Mutating a minibinder against a Triatominae putative odorant-binding protein

A proline, the very last residue of its chain, lies in the binding site on this putative odorant-binding protein from Triatominae. The rest of the site is mostly helical, mixing methionines and tyrosines with charged side chains. All structures and binding changes here are computational predictions, not observations.

Target sequence: MFLYTLFFVTHIVYMTNAVIDVGKLTTKSEVLETEKKTMEDCLNKAGLKYTMLKDHLNGQTPEATKELKCVLGCYTEELGYVKDKKTQWHVIEMVHQIEYKTEENLEKGSQILKNCKTIVPEVAVDTCDAGYALYTCYMKQAIKVDLHP

Starting binder: EDEDEELSDEEYEEIYEILEEAAEEILEELAEDFDLDEEQIERAEDVIEDAIEDFIKEKAASGDDDDDDFERRLRKFKFYLFWPLLFLIDDQ

Co-folded model of the target and the binder:
Amino acid sequence: MFLYTLFFVTHIVYMTNAVIDVGKLTTKSEVLETEKKTMEDCLNKAGLKYTMLKDHLNGQTPEATKELKCVLGCYTEELGYVKDKKTQWHVIEMVHQIEYKTEENLEKGSQILKNCKTIVPEVAVDTCDAGYALYTCYMKQAIKVDLHP
Amino acid sequence: EDEDEELSDEEYEEIYEILEEAAEEILEELAEDFDLDEEQIERAEDVIEDAIEDFIKEKAASGDDDDDDFERRLRKFKFYLFWPLLFLIDDQ
Repeated sequence: MFLYTLFFVTHIVYMTNAVIDVGKLTTKSEVLETEKKTMEDCLNKAGLKYTMLKDHLNGQTPEATKELKCVLGCYTEELGYVKDKKTQWHVIEMVHQIEYKTEENLEKGSQILKNCKTIVPEVAVDTCDAGYALYTCYMKQAIKVDLHP
Repeated sequence: EDEDEELSDEEYEEIYEILEEAAEEILEELAEDFDLDEEQIERAEDVIEDAIEDFIKEKAASGDDDDDDFERRLRKFKFYLFWPLLFLIDDQ
């Protein structure tokens, strides 16, 4: 095994855990299936149900538990939207190009990211905080511009 | 009175129709993307009905009701409806 081959393979594995799941996807349904499966897996690992996440995000339970934040950390990191406590804006932009086909929706997606780049910390305290900050900002901006997946 | 915010019959029907039309658009998009069968569509209609009922309960409970609030609630409704519908796709 060559040393540079091992380094390259290790680097690709980290990138392809994020990028194969996202960068090899070619259709909206493939993206949505991947996101769905990732959310289900992260909820199951935490022993939480989607309704607990929904109730907090909808304002019915105003305080986020650490477990709930870590579900969003797990979700965003597994998809490659978060890496090393930092939002991967370029990955999200690539996903938008797959998810949205109209100029209107692509423009809405661009506006979400433009706004969230000014709100989401450049480096979070940990992955749970990174995922929570990204997801909640994205959700609030998506609702504001009337964009659903 | 508090009951102005609890919805007249005409308000209930208008709100229900707006929500149903928005939800059906989302369902149509998912049906195109995932090739949904009739059983999945029927279960999705149940999810939509539950989501509409939840919206109406939240609106009634809020007591706040300018038109801007309704528009924000409608956008939230559309956003939050997506995940329960998406979860139906692998549940065959």

Residues belong to the binder unless marked as the target's. Each mutant is compared with the reference, the best design so far.

Is Lys76Ile+Asp90Tyr affinity-enhancing, affinity-reducing or affinity-neutral? It is predicted to be affinity-reducing. In helix 3, Ile76 still touches target Ile143 but cannot make lysine's hydrogen bond to target Asn58. Loop residue Tyr90 removes a like-charge pairing with target Glu33 and rests against it and target Lys36. Any benefit seems outweighed, as Tyr80 also loses a hydrogen bond and Trp83 some packing.

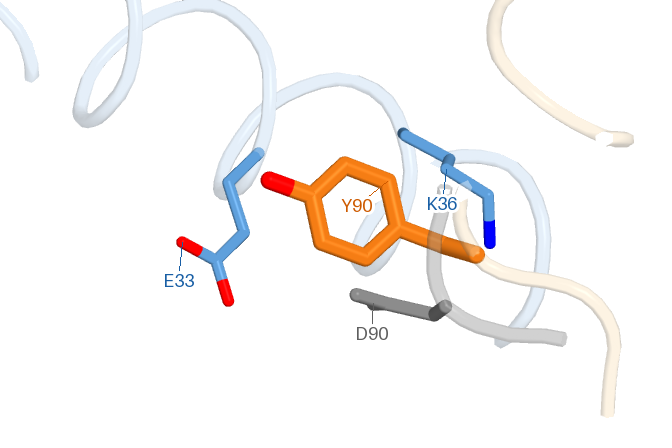
Asp90Tyr beside target Glu33 and Lys36, with the old side chain gray, the new one orange and target residues blue. In every panel, a dashed line is a polar contact in that particular model; the text counts only contacts that most of the models share.

If Arg75Leu+Lys76Met+Asp90Val were the only difference from the reference, would binding remain the same? No, predicted binding falls sharply. In the reference, helix 3 residues Arg75 and Lys76 hydrogen-bond to the target's Ile143 backbone and Asn58, while Asp90 sits near target Glu33. Nonpolar side chains cannot supply those bonds, but the mutant has no reliable bound structure to confirm this explanation.

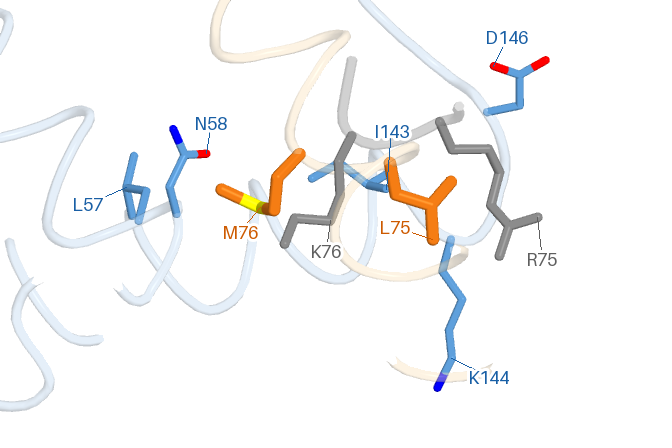
Arg75Leu+Lys76Met with target Asn58, Ile143 and Asp146.

True or false: Phe79Tyr weakens binding? False, the modelled binding strengthens. Either ring at this helix 3 position lies against target Met139, Ala142, Ile143 and Pro149. Tyrosine keeps the aromatic fit while adding a hydroxyl, and elsewhere Glu29 gains a hydrogen bond to target His148. The unchanged local contacts do not explain the gain. This mutant becomes the reference.

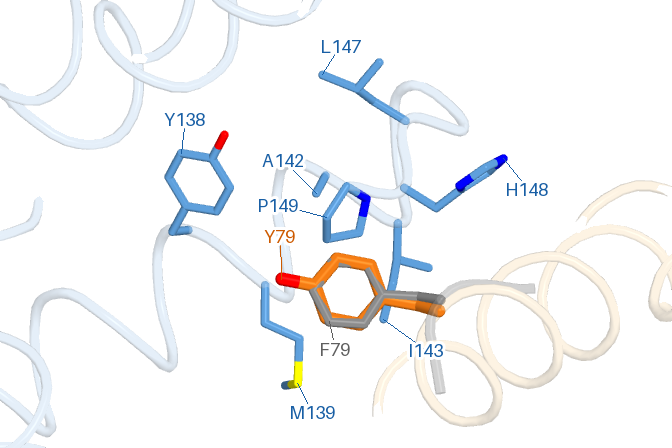
Phe79Tyr with target Met139, Ala142, Ile143 and Pro149.

How does Trp83Val stack up against the reference? It falls behind in predicted binding. From helix 3, tryptophan reaches target Glu35, Met39, Tyr50 and Tyr75 and hydrogen-bonds to target Tyr135. Valine keeps only target Tyr50, and is probably too small to fill the space.

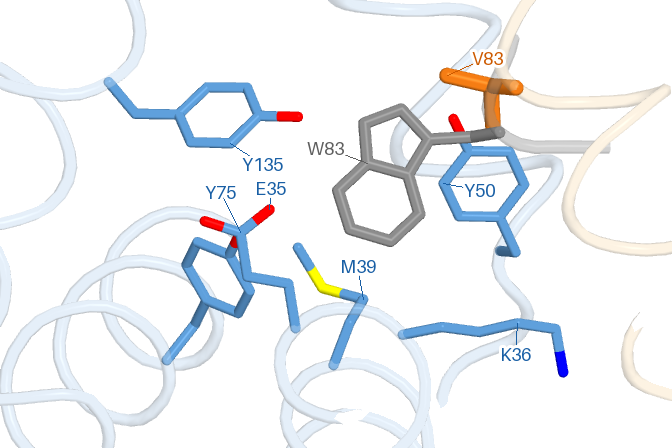
Trp83Val with target Met39, Tyr50, Tyr75 and Tyr135.

Does Tyr79Trp+Phe82Leu+Leu86Glu enhance affinity, reduce it or leave it alone? It greatly reduces computed affinity. All three sit in helix 3. Trp79 adds target Tyr138 to its neighbours, but Leu82 loses target Leu32, and Glu86 only grazes target Lys36, where leucine fits closely. Lost nonpolar packing is a plausible cause, though no single mutation can be blamed.

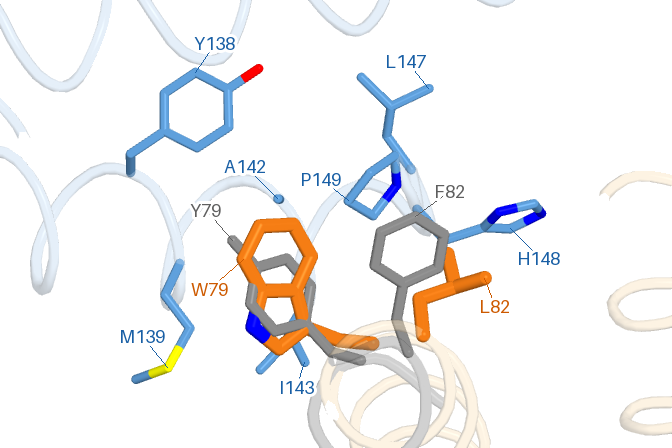
Tyr79Trp+Phe82Leu with target Tyr138, Met139, Ile143 and Pro149.

Would binding stay the same with only Asp33Gln+Tyr80Asp? No, it is predicted to increase. In helix 1, position 33 trades a salt bridge with target Lys28 for a hydrogen bond to the backbone of target Ser29, which glutamine's amide can donate. In helix 3, Asp80 gives up tyrosine's packing and its bond to the backbone of target Leu57. Meanwhile Phe82 gains target His148 and Trp83 gains target Pro149, so the helix may settle differently. Both mutations are carried forward.

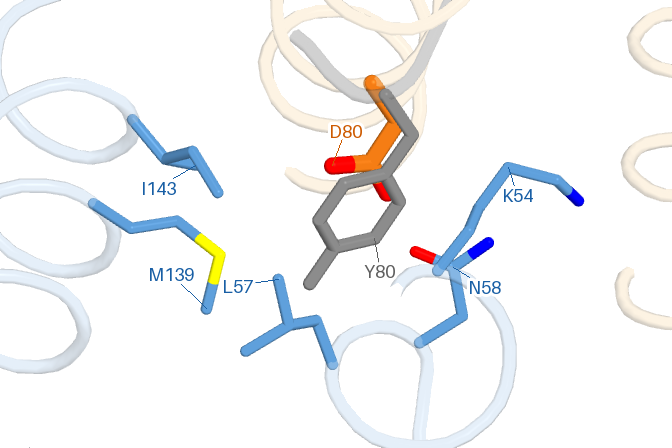
Tyr80Asp with target Leu57, Asn58, Met139 and Ile143.

True or false: Lys76Ala+Phe87Met makes a weaker binder? True, by prediction. Ala76 retains the contact with target Ile143. In helix 3, Phe87 spans target Lys36, Met39, Tyr50 and Tyr75, whereas methionine meets only target Met39 and Glu40. A ring probably suits the two tyrosines better, although the shortened residue 76 may contribute too.

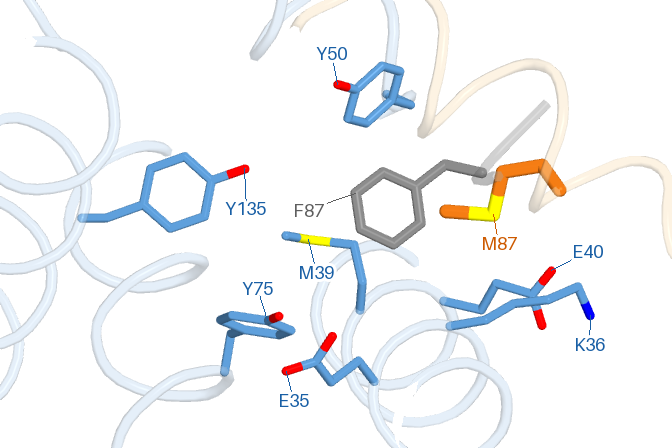
Phe87Met with target Lys36, Met39, Tyr50 and Tyr75.

How does Trp83Val compare with the present reference? It is far behind in modelled binding. Tryptophan now leans on target Pro149, while valine touches target Tyr50 instead. Pro84 and Leu88 lose their contacts with target Lys54 and Tyr50, respectively, suggesting that the large ring helps position its neighbours.

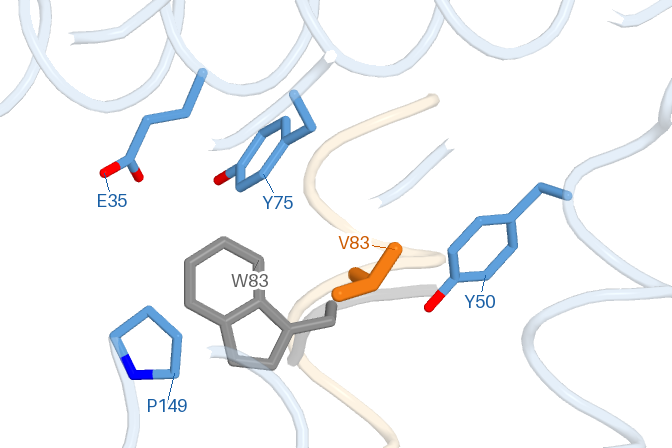
Trp83Val with target Tyr50, Tyr75 and Pro149.

Is Phe34Asn+Arg75Ile+Leu86Pro enhancing, reducing or neutral for affinity? It is predicted to be strongly reducing. In the reference, loop residue Phe34 and Leu86 both cover target Leu32, and Arg75 bonds to the target backbone. The mutant cannot be placed with confidence. Asparagine offers less nonpolar surface, isoleucine has no side-chain donor and proline can break a helix, so any of them could be responsible.

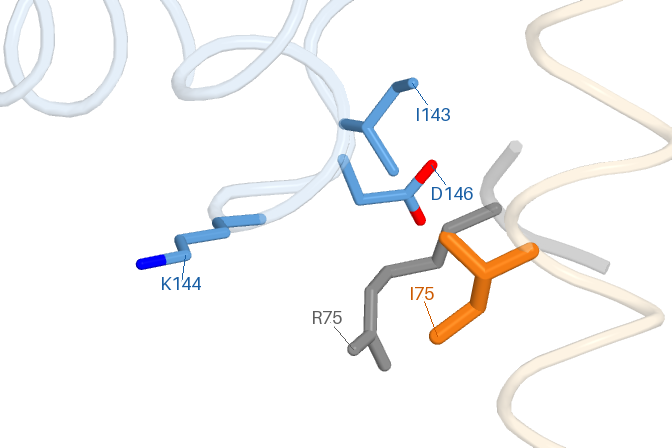
Arg75Ile with target Ile143, Lys144 and Asp146.

If Glu58Gln+Pro84Ser+Asp91Ile were the only change, would binding hold steady? No, it is expected to increase. Gln58, in helix 2, merely brushes target Gln60. In helix 3, Ser84 replaces proline's packing against target Tyr50 and Lys54 with a hydrogen bond to that lysine. Loop position 91, previously without a steady partner, now lies along target Lys36, which exchanges its salt bridge with Asp90 for hydrogen bonds to the backbones of Leu86 and Ile89. This plausibly suits both the lysine's nonpolar stem and its charged tip. All three mutations enter the reference and share the credit.

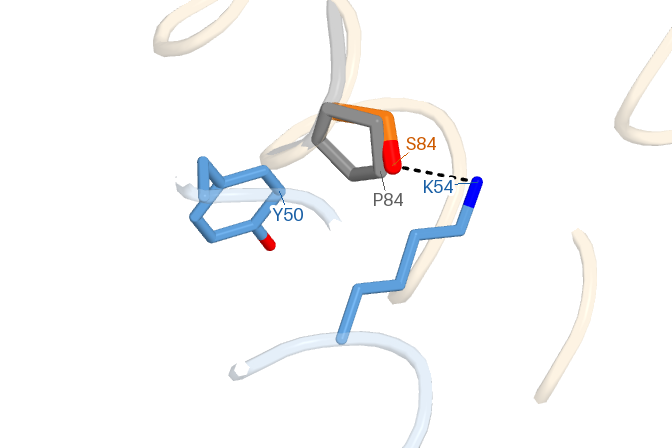
Pro84Ser with target Tyr50 and Lys54.

True or false: Glu29Arg+Arg75Gln+Gln92Ala weakens binding? False, predicted binding barely shifts, and the reference stays. Position 29 in helix 1 and terminal position 92 lose only faint contacts. Gln75 drops the backbone hydrogen bond but remains against target Ile143 and Asp146, so that bond appears dispensable in this combination.

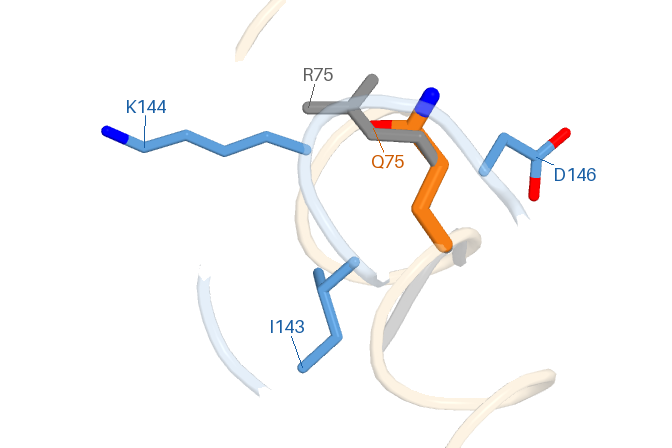
Arg75Gln with target Ile143, Lys144 and Asp146.

Where does Lys78Tyr+Phe82Ile+Trp83Ile stand against the reference? It trails far behind in computed binding. Helix 3 loses the charge that pairs with target Asp146 and two rings that cover target Pro149. No dependable complex emerges, so the cause is uncertain, though the result agrees with both Trp83Val mutants.

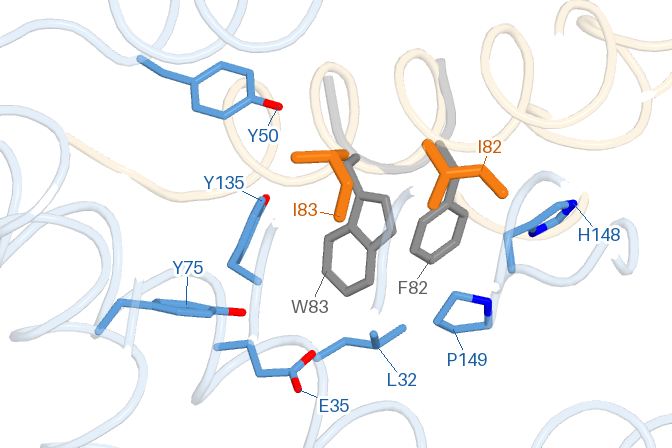
Phe82Ile+Trp83Ile laid onto the reference's pose, with target Leu32, His148 and Pro149.

Is Asp54Glu affinity-enhancing, affinity-reducing or affinity-neutral? It is modelled as neutral and is not kept. The longer side chain carries the same charge and only just reaches target Gln60 from helix 2, probably too little contact to matter.

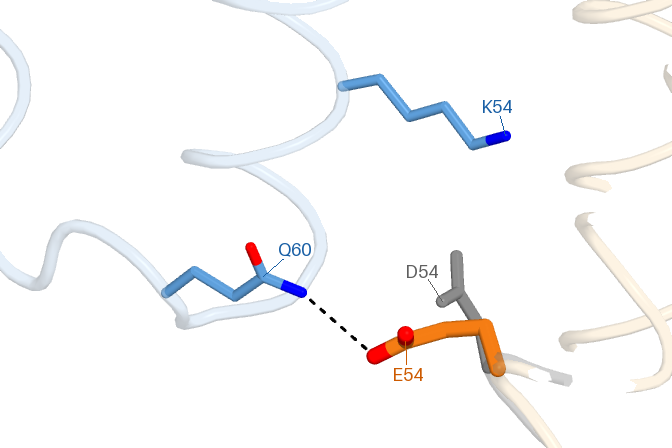
Asp54Glu with target Lys54 and Gln60.

Would binding be unchanged by Gln33Ile+Phe82Leu+Leu88Ala? No, it is predicted to decrease. Ile33 touches target Ser29 without hydrogen-bonding to it. Leu82 keeps target Pro149 but loses target Leu32 and His148, and Ala88 in helix 3 no longer reaches target Tyr50. Each loss may contribute.

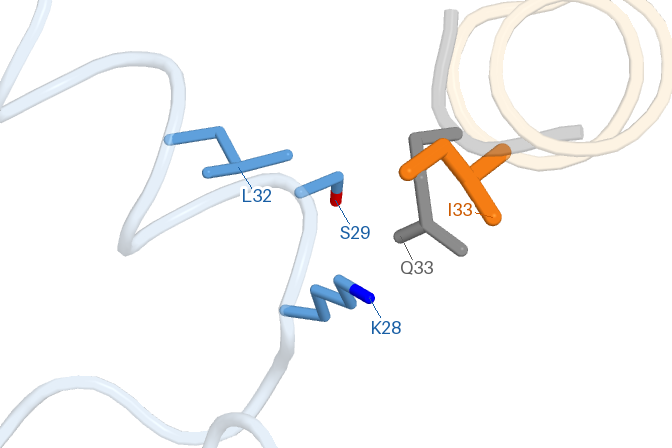
Gln33Ile with target Lys28, Ser29 and Leu32.

True or false: Lys59Phe makes a weaker binder? False, expected binding hardly moves, and the reference stands. Neither side chain at this helix 2 position makes lasting contact with the target, which likely explains the indifference.

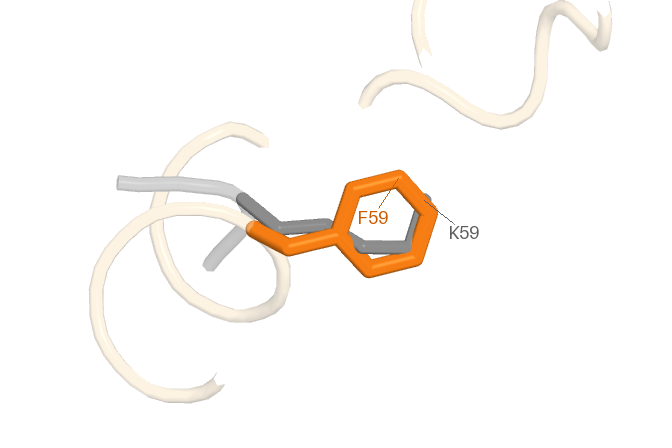
Lys59Phe, with no target residue near enough to draw.

The best design combines Asp33Gln+Glu58Gln+Phe79Tyr+Tyr80Asp+Pro84Ser+Asp91Ile. Its interface is confidently modelled, and its predicted binding is far better than the starting binder's.

Final sequence: EDEDEELSDEEYEEIYEILEEAAEEILEELAEQFDLDEEQIERAEDVIEDAIEDFIKQKAASGDDDDDDFERRLRKFKYDLFWSLLFLIDIQ

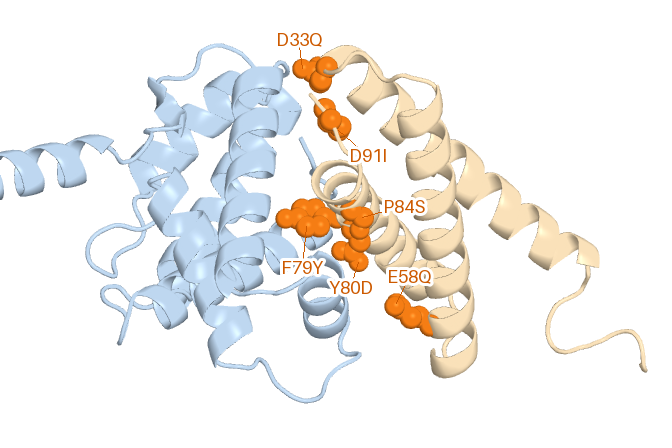
The final complex, with the target pale blue, the binder pale orange and side chains that differ from the start as orange spheres.

The predictions favor an interface carried by aromatic residues on helix 3: Tyr79 against target Met139, Ala142 and Ile143, Phe82 and Trp83 against target Pro149, and Phe87 against target Met39, Tyr50 and Tyr75. Single mutations support Tyr79 and Trp83, while the other preferences rest on combinations. Around this core, the favored designs place hydrogen-bonding residues at 33 and 84, facing target Ser29 and Lys54, and nonpolar ones at 86 and 91, along target Lys36. Position 80 needs no ring, and positions 54 and 59 appear tolerant. The changes to avoid, on these predictions, are shrinking Trp83, making 82 or 87 aliphatic, making 75 or 76 nonpolar, and putting glutamate or proline at 86.